# Substitutions in a minibinder against an IstB-like ATP-binding domain

The target was a bacterial IstB-like ATP-binding domain-containing protein, and the sequence used may represent just one domain of it.

Target sequence: MNLLIIGKTGCGKTYLACALAHKACLSGLTSKYYRLARLFEELKIAKAGGTYPNFLSQIAKIDLLILDDWGLSQPDSDQRKDLLEILDDRYQNKSTLITSQLPIAHWHEHLNDATLADAILDRVVHNSMRIELQCDDSMRKRKKSLQTKSS

Starting minibinder, 94 residues: GRERFERLVRRLRRAGFLEPTAVLLADLRVSSDPRAVLRRYVERGEITPDEAKWYGMIAQALTMLEEFESLGITPDASDEEIREAFERAQEASQ

Predicted structure:
């Protein structure tokens, strides 16, 4: 089962995701954190270097895979296919944790390919738990003000 | 007690959790038997058995966050600072 953490920037999504990754490691599980854009860069390098199947195999074995900042930038055609490969290998086998500022209702449009979007979301969202984090702008502004006024 | 429960719910709401989640996590934190709490939520149909596993892990991770303050990680840190600190802590725990 996957975990989806949804909320605006600055509402603690990365903080919670990293705490869960660390807890998994302390419990004897493997975990790996990726900003999604960095993962795409590593996949591109693996393809160029002939190590793509090995990289996919390593990703498939991770007990808790964290994909941070989903929806920040729109994936291209190769990136959508790479996502499907990764998620398909992990489906019903390992847990994937996704953080996003984009509400789940907008993910299909964001993927910008109806067929690949259906396949990807079927493997990510269908069997998932959802956590929404909220914080207001006045709380963020108050914390900044207190930090700058401390004397 | 009820006062401790209410304080935990308020703290979790300030951390960003929506109220149903904050209430569930607070129930876990004040209970001497968190597994029994989760079983009751499943029996009432409020969560699934698989969701119960995630809530258990989240509750444990939140308890662990006090340890992270000793590593220099704070709730005020930027997302970049948080990622760097956790990566450093993971490498050190190897």
């Amino acid at each position: 089962m996957n975990l989806l953490i949804i909320g605006k920037t600055g509402c603690g999504k990365t903080y919670l995701a990293c705490a869960l990754a660390h807890k998994a490691c302390l419990s004897g599980l493997t975990s790996k954190y990726y900003r999604l854009a960095r993962l795409f860069e590593e996949l591109k390098i693996a393809k160029a270097g002939g190590t793509y199947p090995n990289f996919l195999s390593q990703i498939a074995k991770i007990d808790l895979l964290i994909l941070d900042d989903w929806g920040l930038s729109q994936p291209d055609s190769d990136q959508r296919k790479d996502l499907l490969e990764i998620l398909d290998d992990r489906y019903q086998n390992k847990s994937t944790l996704i953080t996003s500022q984009l509400p789940i209702a907008h993910w299909h449009e964001h993927l910008n390919d109806a067929t690949l979007a259906d396949a990807i979301l079927d493997r990510v969202v269908h069997n998932s738990m959802r956590i929404e984090l909220q914080c207001d702008d006045s709380m963020r502004k108050r914390k900044k003000s207190l930090q700058t006024k401390s004397s | 007690g009820r006062e401790r429960f209410e304080r935990l719910v308020r703290r979790l709401r300030r951390a960003g959790f929506l109220e149903p989640t904050a209430v569930l996590l607070a129930d876990l934190r004040v209970s001497s038997d968190p597994r029994a709490v989760l079983r009751r939520y499943v029996e009432r149909g409020e969560i699934t058995p698989d969701e119960a596993k995630w809530y258990g892990m989240i509750a444990q991770a939140l308890t662990m966050l006090e340890e992270f303050e000793s590593l220099g990680i704070t709730p005020d840190a930027s997302d970049e600072e948080i990622r760097e600190a956790f990566e450093r802590a993971q490498e050190a725990s190897q």

The target's site combined a helical face, running from T14 to L26, with the N-terminus and neighboring strand residues such as L3, M129, I131 and L133. The binder met it with helices 4 and 5 and the loop after helix 1.

A script chose the substitutions, and each trial was built on and compared with the best design so far, called the working design. All structures and binding outcomes here were computed, and none was measured.

## Trial 1: A15R + P75E

With A15R + P75E, predicted binding improved, and both were carried forward. In binder helix 1, A15 had grazed target C11, and arginine extended that faint contact to Y15 and L133. In a binder loop, E75 settled against target Y15, which proline had only brushed. Binder E69 also gained a hydrogen bond to that tyrosine. Closer engagement of Y15 may explain the gain, though neither substitution was tested alone.

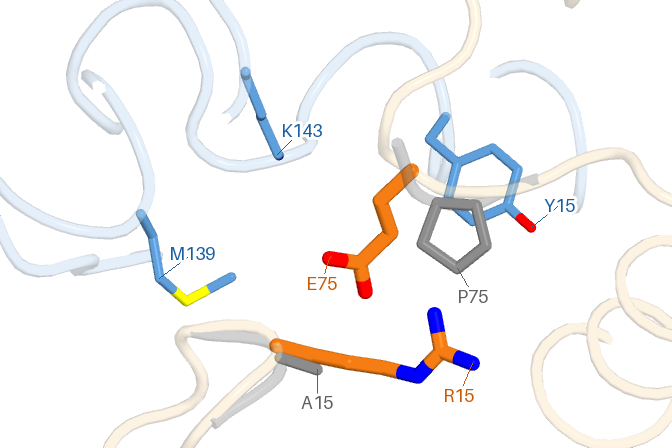
P75E and A15R near target Y15, M139 and K143, with old side chains in gray, new ones in orange and target residues in blue. Throughout, dashed lines are the polar contacts of just the one model drawn; the text counts only contacts that most of the models share.

## Trial 2: M64I + L71E

M64I + L71E scored above the working design in predicted binding, so both were kept. In binder helix 4, the branched I64 retained methionine's contacts with target H22 and K23 and traded A19 for L26. Position 71, further along that helix, had no consistent partner before or after. These contacts did not reveal which change helped.

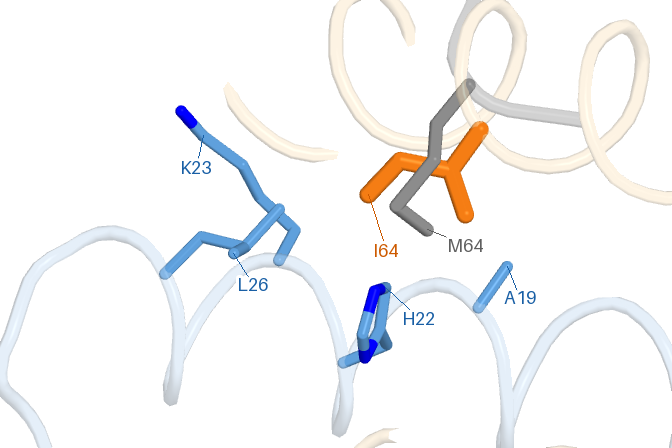
M64I beside target A19, H22, K23 and L26.

## Trial 3: W54Y + Q90F

Predicted binding was reduced by W54Y + Q90F, and the pair was dropped. W54, in binder helix 4, had hydrogen-bonded to the backbone of target M1 and nestled among M1, N2, L3, S95 and M129. Tyrosine kept most of this but met S95 through a hydrogen bond instead. In helix 5, F90 touched target C25 as glutamine had. The smaller ring at 54 may have filled its space less well, but F90 could also be responsible.

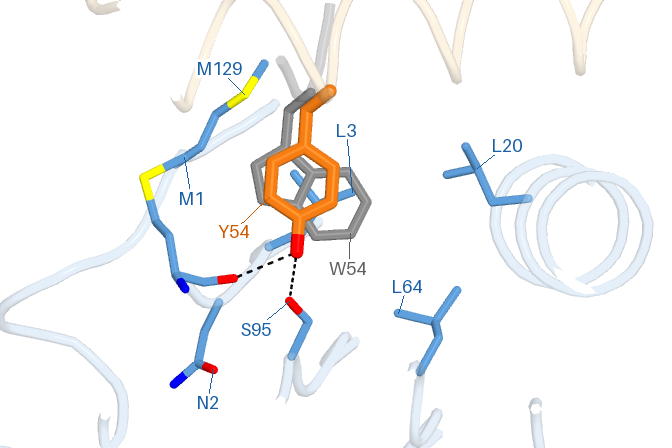
W54Y among target M1, N2, L3, L20, L64, S95 and M129.

## Trial 4: D79P

D79P left predicted binding essentially unchanged and was not adopted. Proline in binder helix 5 rested on target T14, which aspartate had only skimmed, while binder E75 lost a salt bridge to target K143. The position apparently did not need its charge.

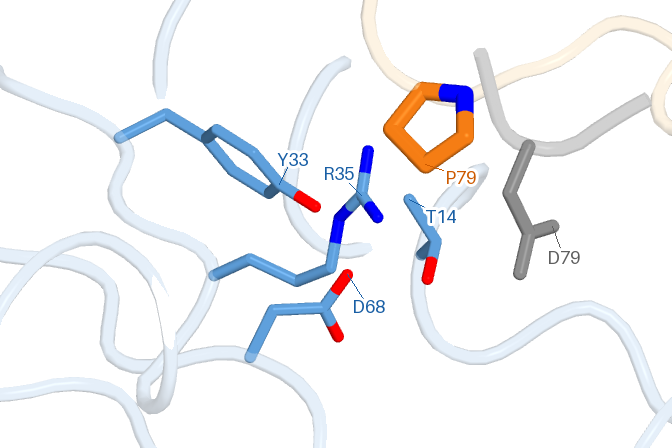
D79P with target T14, Y33, R35 and D68.

## Trial 5: F17M + E69R

F17M + E69R sharply reduced predicted binding and was discarded. The binder's loop residue F17 had lain against target L16, I131 and L133. Methionine lost I131, as did binder Y55 and I58. In helix 4, arginine gave up E69's hydrogen bond to target Y15 and found no lasting replacement. Either loss could have contributed.

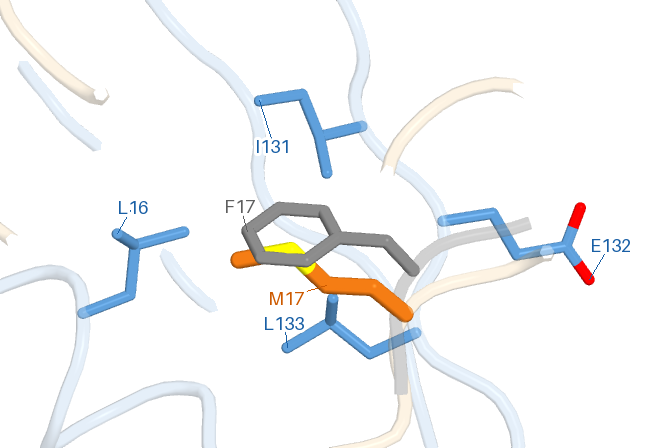
F17M beside target L16, I131, E132 and L133.

## Trial 6: L18K

Predicted binding was about the same with L18K, so leucine stayed. Lysine in the binder loop preserved the contacts with target E132 and Q134 and added a salt bridge to E132, while binder E75 lost its bridge to target K143. Exposed charge pairs often gain little, because water already solvates both partners well.

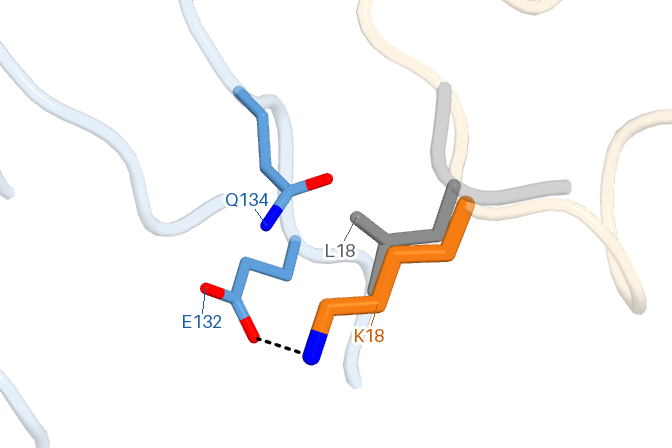
L18K next to target E132 and Q134.

## Trial 7: R15H + W54L

R15H + W54L scored far below the working design in predicted binding and was rejected. The binder could not be placed reliably, leaving no new contacts to read. R15 in helix 1 had been peripheral, whereas W54 in helix 4 was closely engaged with the target's N-terminus. Leucine lacks both its broad ring and its hydrogen-bond donor, making W54L the likelier, though unisolated, cause.

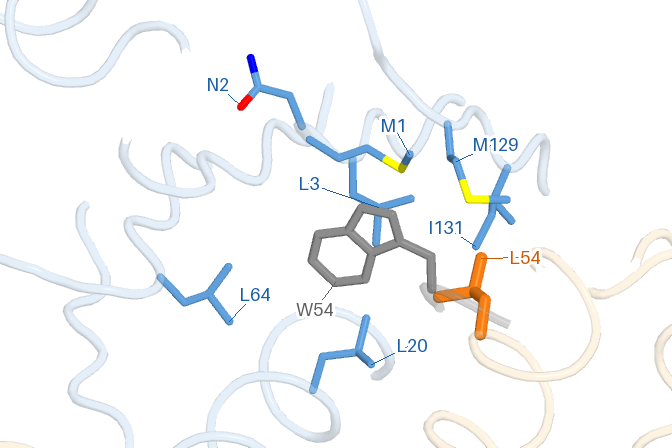
W54L with target M1, N2, L3, L20, L64, M129 and I131.

## Trial 8: Q60E

Q60E made no clear difference to predicted binding and was not retained. In binder helix 4, glutamine's hydrogen bond to target K23 became a salt bridge, with the side chains still lying together. Either polar partner seemed to suit this lysine.

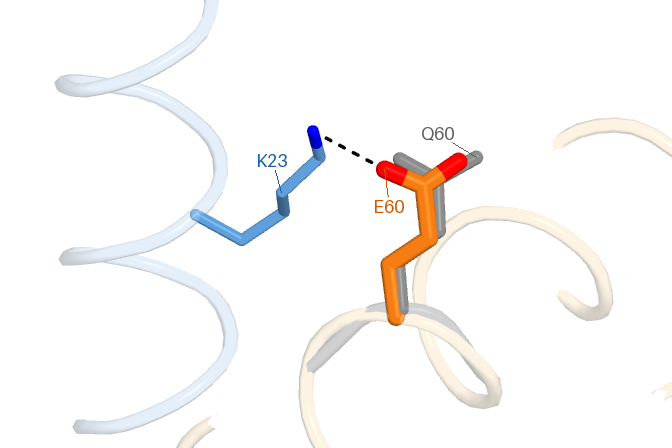
Q60E beside target K23.

## Trial 9: D50Q + F68W

With D50Q + F68W, both in binder helix 4, predicted binding was effectively unchanged, and neither was kept. Q50 touched target M1 as aspartate had. W68 reached target Y15, C18, A19 and H22, where F68 had made no stable contact. However, binder E69 lost its hydrogen bond to Y15 and E75 its salt bridge, possibly offsetting the added surface.

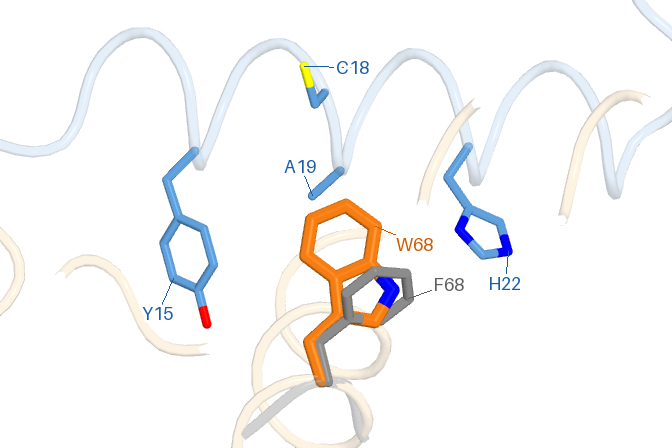
F68W against target Y15, C18, A19 and H22.

## Trial 10: F17Y + I82L

F17Y + I82L reduced predicted binding, and the working design stood. Y17 kept the binder loop's contacts with target L16, I131 and L133, but brought a hydroxyl to that nonpolar patch. In helix 5, L82 stayed on target Y15 while exchanging C18 for T14, and binder E69 lost its hydrogen bond to Y15. The penalty could have come from either site.

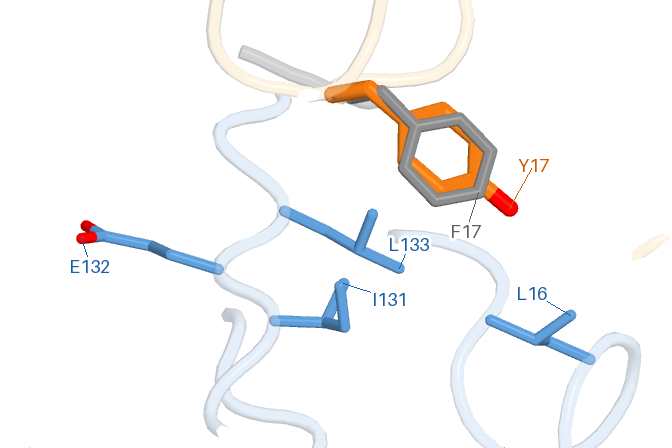
F17Y near target L16, I131, E132 and L133.

## Trial 11: E51P + I58L

Predicted binding was greatly reduced by E51P + I58L, which was abandoned. No trustworthy bound arrangement emerged. In binder helix 4, E51 had contacted target M1 and M129, and I58 had met L20 and I131. Proline may have disturbed the helix, or leucine's different branching may have fitted poorly.

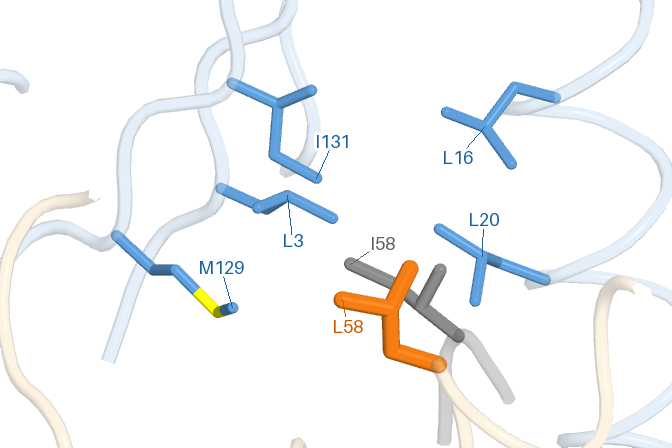
I58L with target L3, L16, L20, M129 and I131.

## Trial 12: L65M

L65M improved predicted binding and joined the working design. Leucine in binder helix 4 had touched target Y15 and A19. Methionine kept both, reached L16 and gained a backbone hydrogen bond to Y15. Its longer, flexible chain probably fitted this spot better, even though binder I73 and E75 lost contacts with Y15, and binder Y55 with target I131.

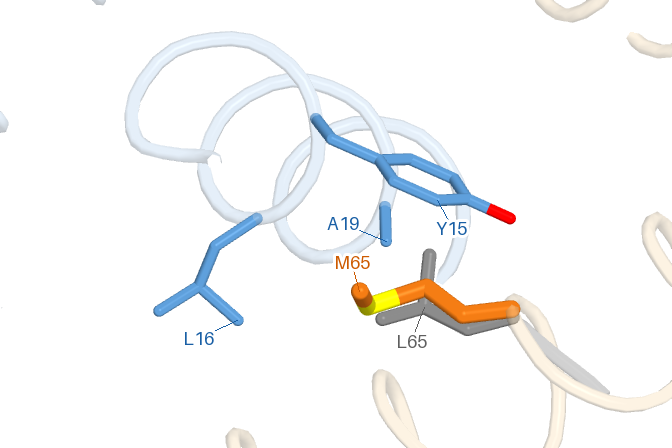
L65M against target Y15, L16 and A19.

## Trial 13: I58R

I58R alone scored far below the working design in predicted binding and was rejected. The model no longer placed the binder with any certainty. Isoleucine in helix 4 had sat against target L20 and I131, nonpolar neighbors that probably could not accommodate a long, charged side chain.

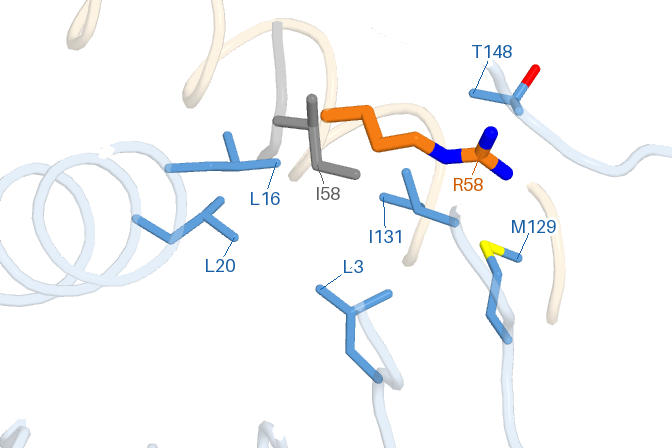
I58R with target L3, L16, L20, M129, I131 and T148.

## Trial 14: T21F + E51Y

T21F + E51Y brought a large reduction in predicted binding and was not carried forward. In binder helix 2, position 21 shifted its slight contact from target I131 to R130. In helix 4, Y51 kept target M1 and M129 and added a hydrogen bond to the S128 backbone. The contacts did not explain the drop.

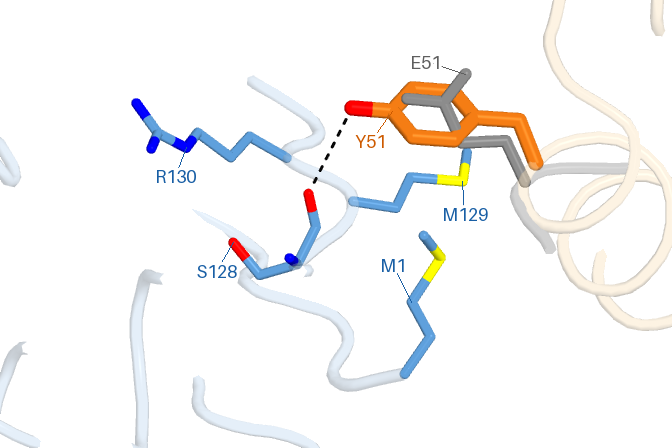
E51Y near target M1, S128, M129 and R130.

## Trial 15: L18I + F86M

With L18I + F86M, predicted binding was strongly reduced, and both were discarded. In the binder loop, I18 kept target Q134 but lost E132. In helix 5, F86 had spanned target Y15, C18, A19 and H22, whereas methionine met only C18 and Y33. The binder shifted, pulling its I64 away from target H22 and K23. The aromatic ring may have steadied the pose, though L18I could share the blame.

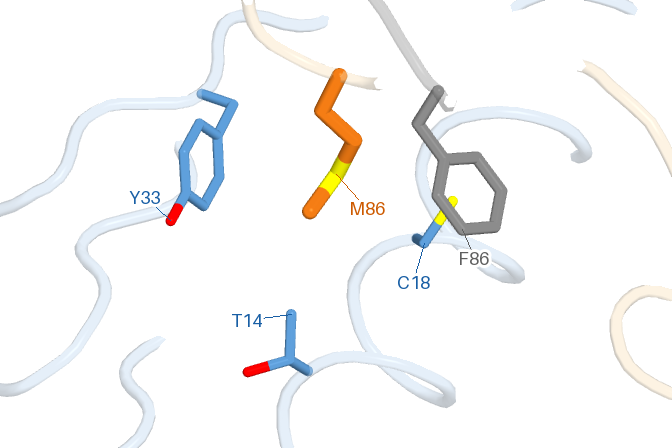
F86M near target T14, C18 and Y33, with the old binder overlaid on the new pose.

## Trial 16: E51Q + M65F

E51Q + M65F, both in binder helix 4, scored well below the working design in predicted binding, so neither stayed. Q51 held target M129 but lost M1. F65 retained target Y15 and A19 without methionine's L16 contact or the backbone hydrogen bond, and binder F86 lost Y15 and A19. The rigid ring may have crowded its neighbor, but its effect was not separated from that of E51Q.

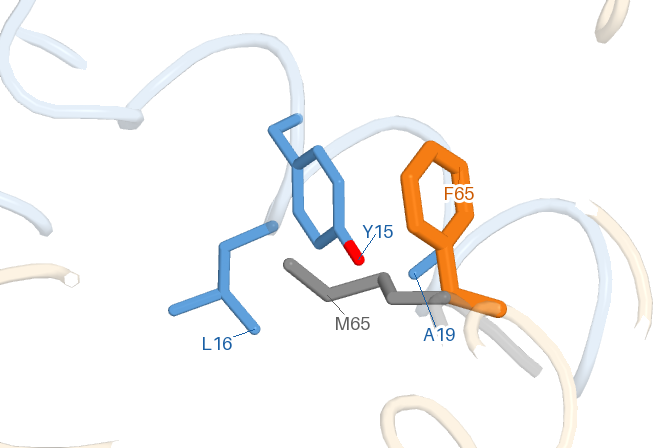
M65F beside target Y15, L16 and A19.

## Trial 17: M65P

Predicted binding was severely reduced by M65P, and methionine remained. Proline kept none of the contacts with target Y15, L16 and A19. Binder E69 and F86 also lost their interactions with Y15, despite new contacts from binder F68 and I82. Proline lacks a backbone NH and probably distorted helix 4 as well as removing methionine's reach.

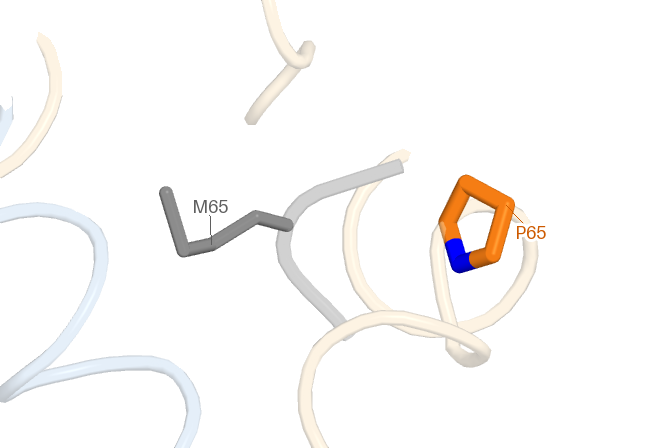
M65P, with the old binder overlaid on the new pose and no target residue close enough to draw.

## What the target wants from a binder

The best design came from trial 12 and carried A15R + M64I + L65M + L71E + P75E. Its predicted binding was far above that of the starting design, and its interface was modelled with confidence.

Final sequence: GRERFERLVRRLRRRGFLEPTAVLLADLRVSSDPRAVLRRYVERGEITPDEAKWYGMIAQALTIMEEFESEGITEDASDEEIREAFERAQEASQ

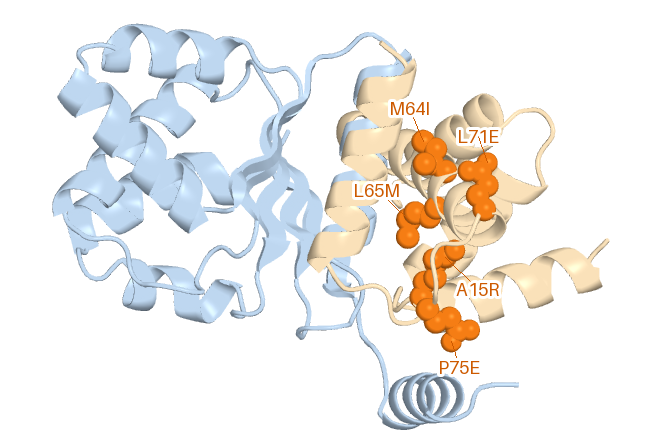
The final complex, with the target in pale blue, the binder in pale orange and side chains that differ from the start as orange spheres.

The predictions favor a largely nonpolar interface centered on binder helix 4. The clearest evidence, from single substitutions, supports flexible methionine at 65 against target Y15, L16 and A19, and an uncharged, hydrophobic residue such as isoleucine at 58 against L20 and I131.

Paired trials suggest, less firmly, keeping the binder's aromatics: W54 at the target's N-terminus, F17 on its L16, I131 and L133, and F86 across its helical face. They also support retaining binder E51 beside target M1 and M129, I64 beside H22 and K23, and E69 as a hydrogen-bond partner for Y15. Binder positions 18, 60 and 79 each tolerated a change in charge.

The predictions argue against charge at binder position 58, proline in helix 4 and smaller replacements for those aromatics. They also caution against choosing by contacts alone, since new salt bridges at 18 and 60 and a larger ring at 68 brought no clear gain in predicted binding.